# Substitutions in an antibody Fv modelled against a Haladaptatus thioredoxin

A tryptophan beside a two-cysteine motif is the most distinctive residue of the site considered here. It belongs to the target, a thioredoxin family protein from unclassified Haladaptatus, and the binder is an antibody Fv of 235 residues. All structures and effects on binding are computed by a model, and none is measured.

Target sequence: MTVTLKDFYADWCGPCKTQDPILDELEEDWGDVSFEKVNVDEEQDIANEYQVRSLPTLIIENDDGVVERFVGVTQREDIEAALEKASA

Starting design: VH: QVQLQQSGAELAKPGASVNLSCKASGYTFTSYLMHWVKQRPGQGLEWIGYIFPGDGIASYNQQFKDKATLTADKSSSTAYMQLSRLTYEDSSVYYCARLPEYVSLGETEEHVWGTGTTVTVSS VL: DVLMTQIPLSLPVSLGDQASISCRSSQNLDVNSFNSELEWYLQKPGQSPKLLIYKASNRASGVPDRFSGSGSGTDFTLKISRVEAEDLGVYYCFQLLYSPATFGSGTKLEIK

Folding the sequences together gives this model.
Amino acid sequence: MTVTLKDFYADWCGPCKTQDPILDELEEDWGDVSFEKVNVDEEQDIANEYQVRSLPTLIIENDDGVVERFVGVTQREDIEAALEKASA
Amino acid sequence: QVQLQQSGAELAKPGASVNLSCKASGYTFTSYLMHWVKQRPGQGLEWIGYIFPGDGIASYNQQFKDKATLTADKSSSTAYMQLSRLTYEDSSVYYCARLPEYVSLGETEEHVWGTGTTVTVSS
Amino acid sequence: DVLMTQIPLSLPVSLGDQASISCRSSQNLDVNSFNSELEWYLQKPGQSPKLLIYKASNRASGVPDRFSGSGSGTDFTLKISRVEAEDLGVYYCFQLLYSPATFGSGTKLEIK
């Protein structure tokens, strides 16, 4: 399974800054997962494709499609559980 | 007319399960999160979680993760919540709601609440 | 979890009075320099909640201009300039910026 975590953010989004260190730590521990940052002001077509309406939004997907959609600042425990589910 | 029609009152025994429904009309069901909220008699509001009907993905408040299961049927524009292993603490009114979404992405005032479904857990 | 503290829990008023309800968040709810993710709802007896204010200060469609929201960061206020009978009920503040989403405990606006 190819697993991707898409982090939808904007430079003006204060809560996205709160999310960043959590994702940085996860990326160190989850080397087989692709962590992609999607700036919604620069990549509006991708944000529209995933119907992202609020920031931050984390989308975890694998070869079968979207596995998790987290809206708002999300804690490590919940994200890790979703990464485990997507990898299975 | 944007509306959320909720299923009728449920009477159940401890340990049983119930399935609550919320039928959406007047908007594109698959494009917006559907939230679920609990209100115990005479008490405040507790957020349970949401489902995004476009991809069928749900996210839960941790305290409801082992209690509630959220699903959606795109063809009937209906969201469902199953409550399992019922206890007396589950006796409440349950609402479905489309809540405002924002942070750069459009209108945030659009909202609608269902009329609520009363669940009574009794021996 | 983000704790939403409302004060007062009960607010007895006479019709025509000004009312003021406070909501304090345990986390900063600002999204940027101008906007906060804080909503106010009114639940009238026997009814579903109804949105009054979004982004801390914006009135939802159809909400009278006697309702106003203000505040930022962690401190927010809902004011009613002249209370009418239709305004009676329970007011809740709400945030969805942090998971899990949380409501305040509610403020009951009632006649003295």

Numbering is sequential along each chain and follows no antibody scheme. Binder residues are marked heavy or light, and all other numbered residues belong to the target.

In the starting complex, the tryptophan, target W12, touches heavy V103, heavy S104 and light V31. CDR-H2 lies against target V66 to V71, CDR-H1 faces target Q51 and R53, and CDR-L3 pairs its backbone with that of target V73. Each mutant adds one substitution to the running best, initially the starting design, and is compared with it. A substitution is carried forward only where stated.

1. The predicted change in binding for heavy Y50→R is a decrease. In CDR-H2, the tyrosine rests against target V71 and hydrogen-bonds to the backbone of both R69 and V71. Arginine preserves the contacts with V71 but loses the bond to R69, and a new bond from heavy S59 to that backbone apparently does not compensate. Placing a positive charge near target R69 may add to the cost.

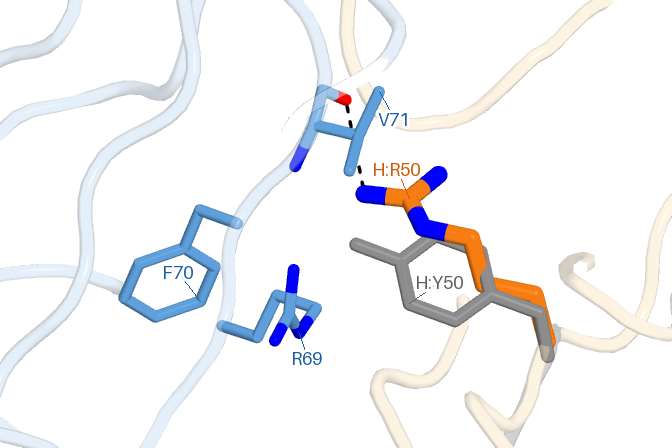
Heavy Y50→R is shown with the old side chain in gray, the new one in orange, and target R69, F70 and V71 in blue. Each close-up shows one of several predicted models, with close polar atoms joined by dashes; a bond that most other predictions lack is treated as absent in the text.

2. Consider heavy F52→W, which is predicted to worsen binding greatly. Either ring at this CDR-H2 position lies against target Q51 and R69, but with tryptophan present, heavy I57 loses its contact with R69. The larger indole may crowd the arrangement around that arginine, although the visible change is modest for so large an effect.

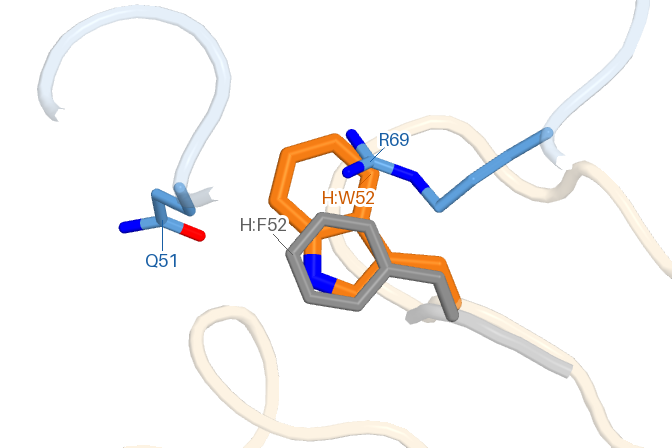
Heavy F52→W is shown with target Q51 and R69.

3. Once light V31→I is introduced, the modelled interaction persists essentially unaltered. The CDR-L1 valine touches target W12 and shares a backbone hydrogen bond with G14, whereas isoleucine gives up both and meets P15. One nonpolar contact replaces another, and the gains and losses seem roughly to cancel.

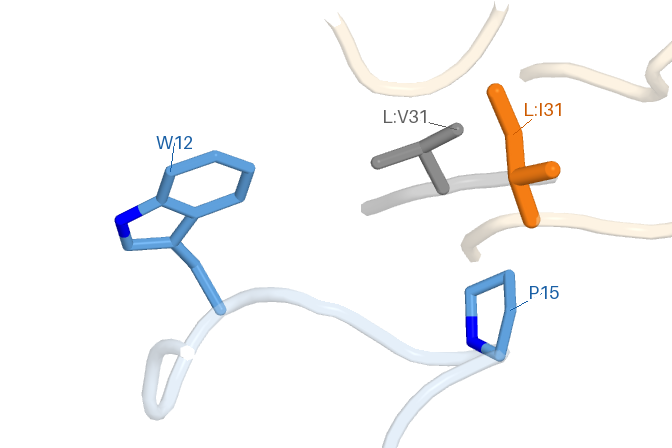
Light V31→I appears beside target W12 and P15.

4. The model estimates that heavy S31→D leaves binding about the same. Serine and aspartate at this CDR-H1 position both hydrogen-bond to target Q51 and, through their backbone, to R53. An acid near an arginine might seem attractive, but no salt bridge appears, which may be why the charge brings no benefit.

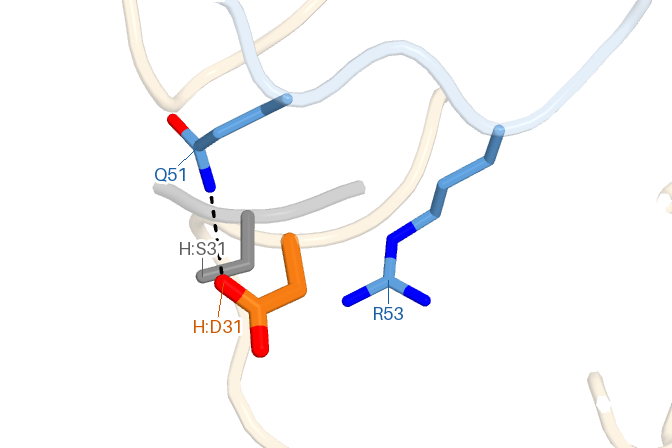
Heavy S31→D is drawn with target Q51 and R53.

5. For heavy E101→I, the predicted change in binding is negligible. The CDR-H3 glutamate lies against target R53 without forming a salt bridge. Isoleucine touches S54 instead, and heavy L105 gains a contact with target W12. Tolerance of such different side chains suggests that the charge at this position contributes little.

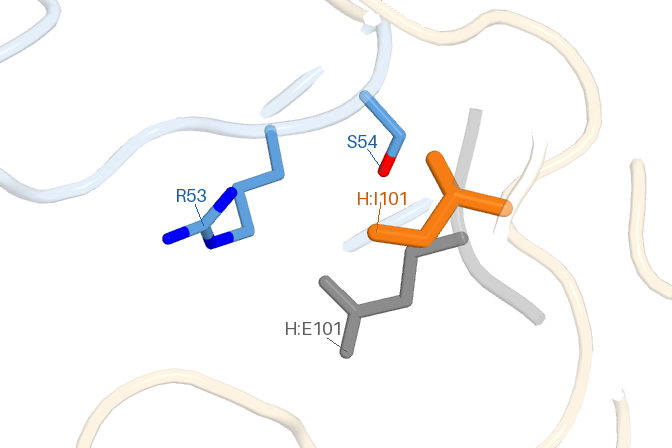
Heavy E101→I is shown near target R53 and S54.

6. Consider next heavy Y50→W, which is expected to weaken binding sharply. Tryptophan lies against target R69 and V71 but makes neither of the tyrosine's hydrogen bonds to their backbone. Arginine, which retains the bond to V71, is penalized less. Together the two mutants suggest that polar contact with this strand matters and that aromatic bulk cannot replace it.

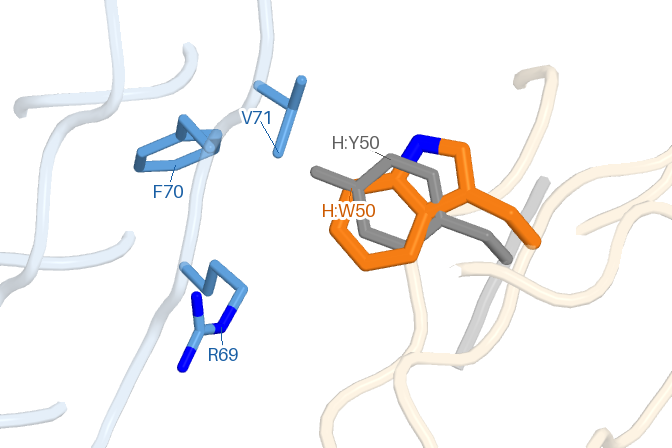
Heavy Y50→W appears with target R69, F70 and V71.

7. With light L97→F in place, the computed interaction stays much as it was. Like leucine, phenylalanine at this CDR-L3 position touches target P15 and maintains the backbone pairing with V73. It also rests against V73, while heavy V103 reaches target P15 and heavy L105 reaches W12. There is evidently room for a ring, but the extra nonpolar contact yields no clear advantage.

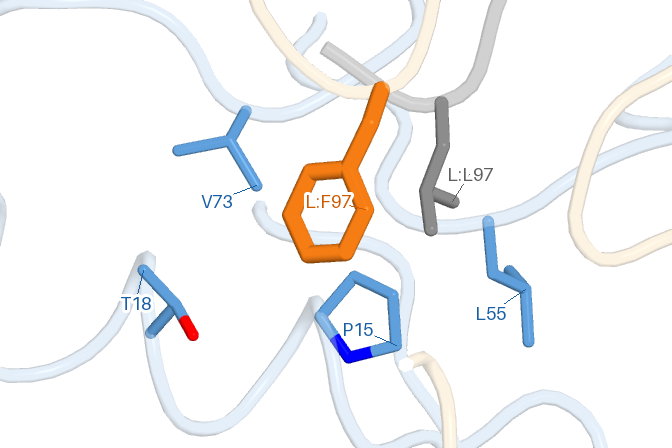
Light L97→F is drawn among target P15, T18, L55 and V73.

8. By the model's estimate, heavy L33→Q diminishes binding severely. The CDR-H1 leucine only grazes target R69 and V71, and glutamine keeps a marginal contact with V71 alone. These contacts do not explain the size of the loss. Possibly the leucine supports neighbouring binder side chains, or a polar amide is costly to bury here.

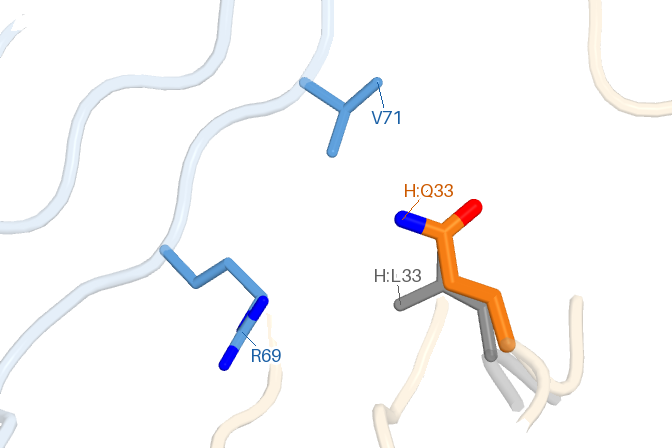
Heavy L33→Q is shown with target R69 and V71.

9. The predicted effect of heavy D55→K on binding is a large decrease. The CDR-H2 aspartate forms a salt bridge with target R69. With lysine, the model cannot place the binder reliably, so no new contacts can be described. The likely cause is the charge reversal, which would turn attraction to the arginine into repulsion.

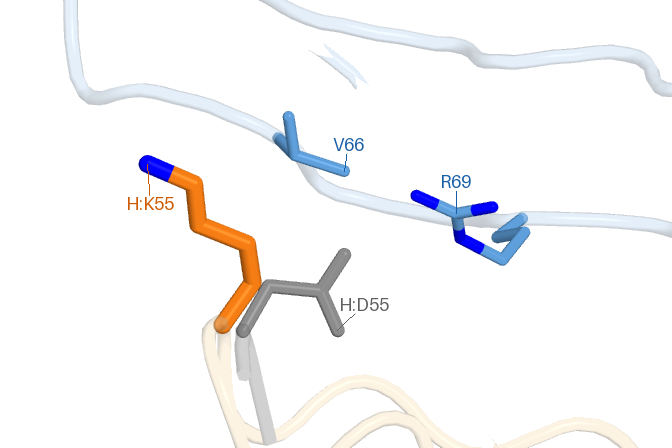
Heavy D55→K is drawn with target V66 and R69.

10. Consider light L97→Y, which improves predicted binding. Tyrosine retains the leucine's contact with target P15 and its backbone pairing with V73, adds packing against T18 and V73, and hydrogen-bonds to T18. Heavy V103 also gains contacts with target C13 and P15, and heavy L105 with W12. Phenylalanine produces several of these changes without benefit, so the hydroxyl and its reach to T18 are the probable difference. This mutant becomes the running best.

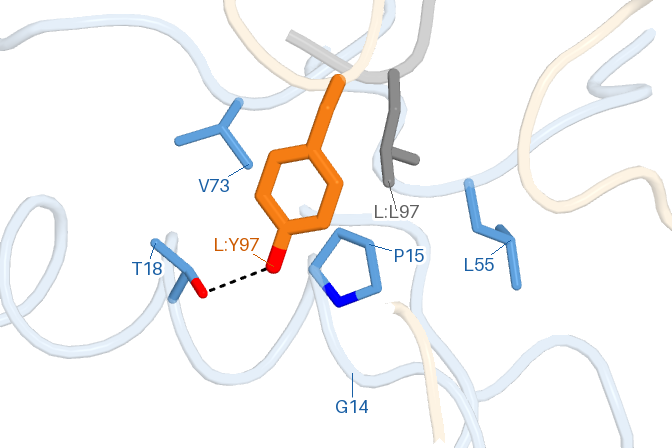
Light L97→Y appears among target G14, P15, T18, L55 and V73.

11. Once light S99→Q is added, the modelled interaction remains about as strong as before. The CDR-L3 serine pairs its backbone with target V73, and glutamine keeps this pairing while adding a hydrogen bond to the backbone of V71. Heavy V103 meanwhile loses target C13. That loss, or the cost of ordering a long, flexible side chain, may offset the new bond.

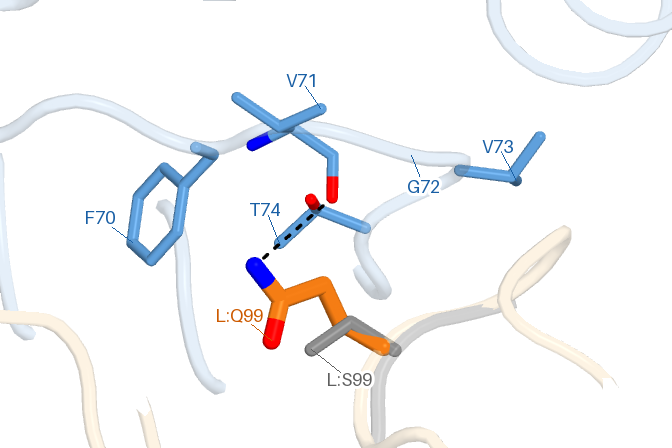
Light S99→Q is shown along target F70 to T74.

12. The model estimates that light S99→N boosts binding. Asparagine likewise keeps the serine's pairing with target V73 and adds a bond to the backbone of V71. The gain comes although heavy V103 loses target W12 and P15, and heavy L105 loses W12. Since glutamine makes the same bonds without improvement, the shorter amide may make them with better geometry or less loss of freedom. The running best now carries light Y97 and light N99.

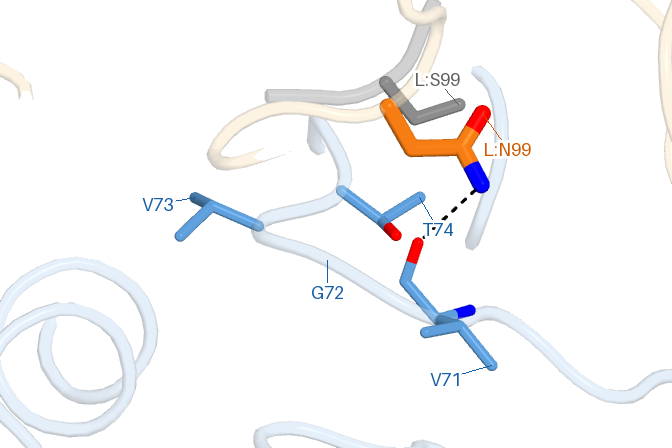
Light S99→N is drawn beside target V71, G72, V73 and T74.

13. For heavy F52→D, the computed change in binding is a steep decrease. The phenylalanine covers target Q51 and R69, whereas the aspartate mutant yields no dependable arrangement of the complex. Although an acid could in principle pair with R69, this position appears to need a broad, flat surface against the two long target side chains.

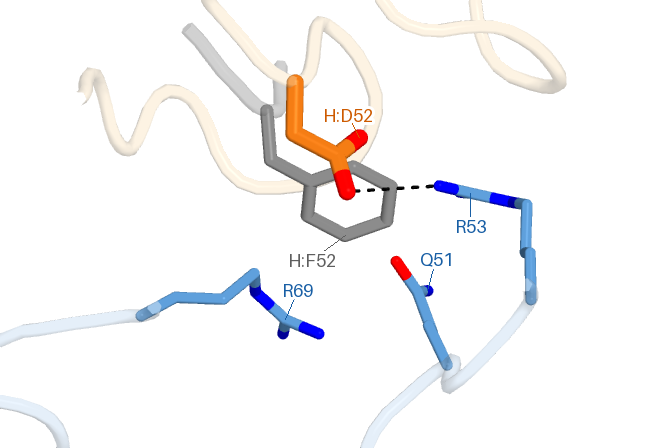
Heavy F52→D is shown with target Q51, R53 and R69.

14. Consider light N99→T, which is predicted to worsen binding. Threonine preserves both the bond to the backbone of target V71 and the pairing with V73. Elsewhere, heavy V103 and heavy L105 regain target W12 and the latter also meets R53, but heavy Y50 no longer packs against V71. The branched side chain may disturb the fit around V71, and the added CDR-H3 contacts do not seem to repay this.

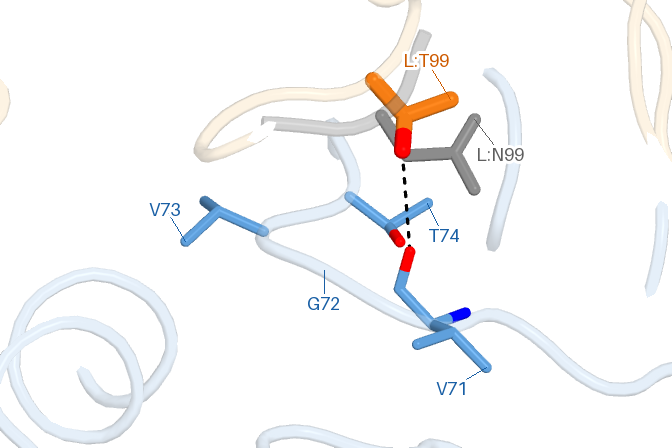
Light N99→T appears with target V71, G72, V73 and T74.

15. Once heavy F52→T is introduced, the modelled interaction weakens greatly. Threonine still touches target R69 but loses the phenylalanine's contact with Q51, while heavy L105 gains target V52 and R53. Because tryptophan, aspartate and threonine all fare badly, the position seems to require both the nonpolar face and the particular size of a phenyl ring.

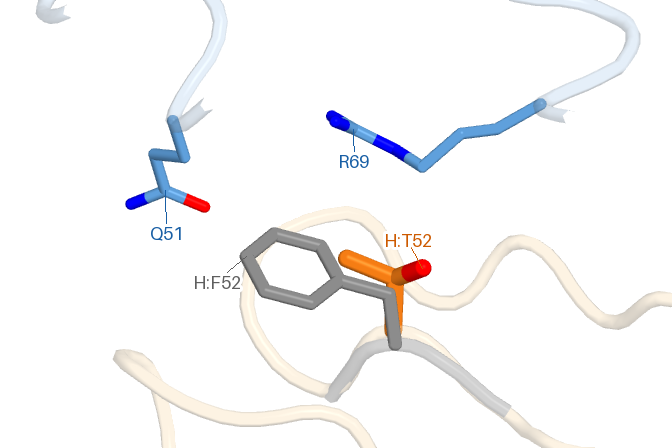
Heavy F52→T is drawn with target Q51 and R69.

16. In the model's estimate, heavy T30→V makes little difference to binding. Both residues merely brush target Q51 from CDR-H1, and the contacts that heavy L105 gains with target W12, V52 and R53 bring no evident benefit. Exchanging a hydroxyl for a methyl group preserves the branched shape and probably matters little at the rim of the interface.

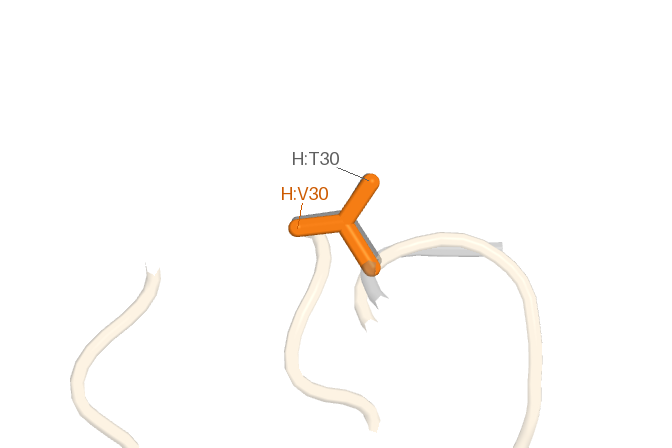
Heavy T30→V is shown with no target residue close enough to be drawn.

The best design overall is mutant 12, which combines light L97→Y with light S99→N. It is predicted to bind better than the starting design, and its interface is modelled with confidence.

Final design: VH: QVQLQQSGAELAKPGASVNLSCKASGYTFTSYLMHWVKQRPGQGLEWIGYIFPGDGIASYNQQFKDKATLTADKSSSTAYMQLSRLTYEDSSVYYCARLPEYVSLGETEEHVWGTGTTVTVSS VL: DVLMTQIPLSLPVSLGDQASISCRSSQNLDVNSFNSELEWYLQKPGQSPKLLIYKASNRASGVPDRFSGSGSGTDFTLKISRVEAEDLGVYYCFQLYYNPATFGSGTKLEIK

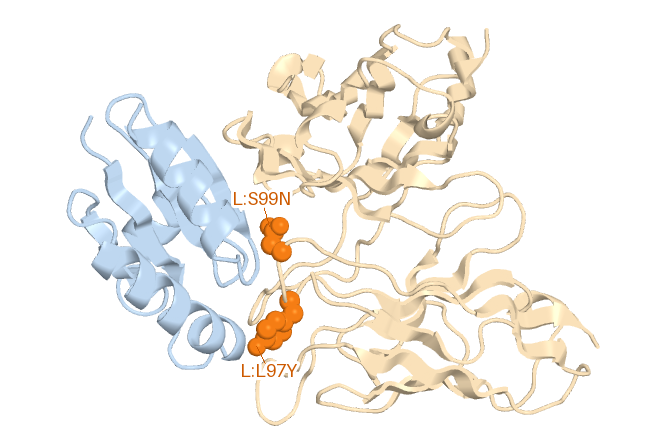
The whole final complex is shown with the target in pale blue, the binder in pale orange, and the side chains that differ from the start as orange spheres.

The predictions favor a binder that engages the target backbone from R69 to V73 and surrounds the side chain of R69. On the heavy chain, this means a tyrosine at position 50 to hydrogen-bond to the strand, a phenylalanine at 52 to cover target Q51 and R69, and an acid at 55 for the salt bridge. Leucine at heavy 33, beside target V71, is also strongly preferred to glutamine. On the light chain, they favor a tyrosine at 97 that reaches target T18 and a short amide at 99 that reaches the backbone of V71, with both residues keeping their backbone pairing to V73.

Heavy positions 30, 31 and 101 and light position 31 each tolerate the one alternative tried, and extra CDR-H3 contact with target W12 does not track with better predicted binding. The predictions argue against positive charge near target R69, tryptophan at heavy 50 or 52, small polar residues at heavy 52, and threonine in place of asparagine at light 99.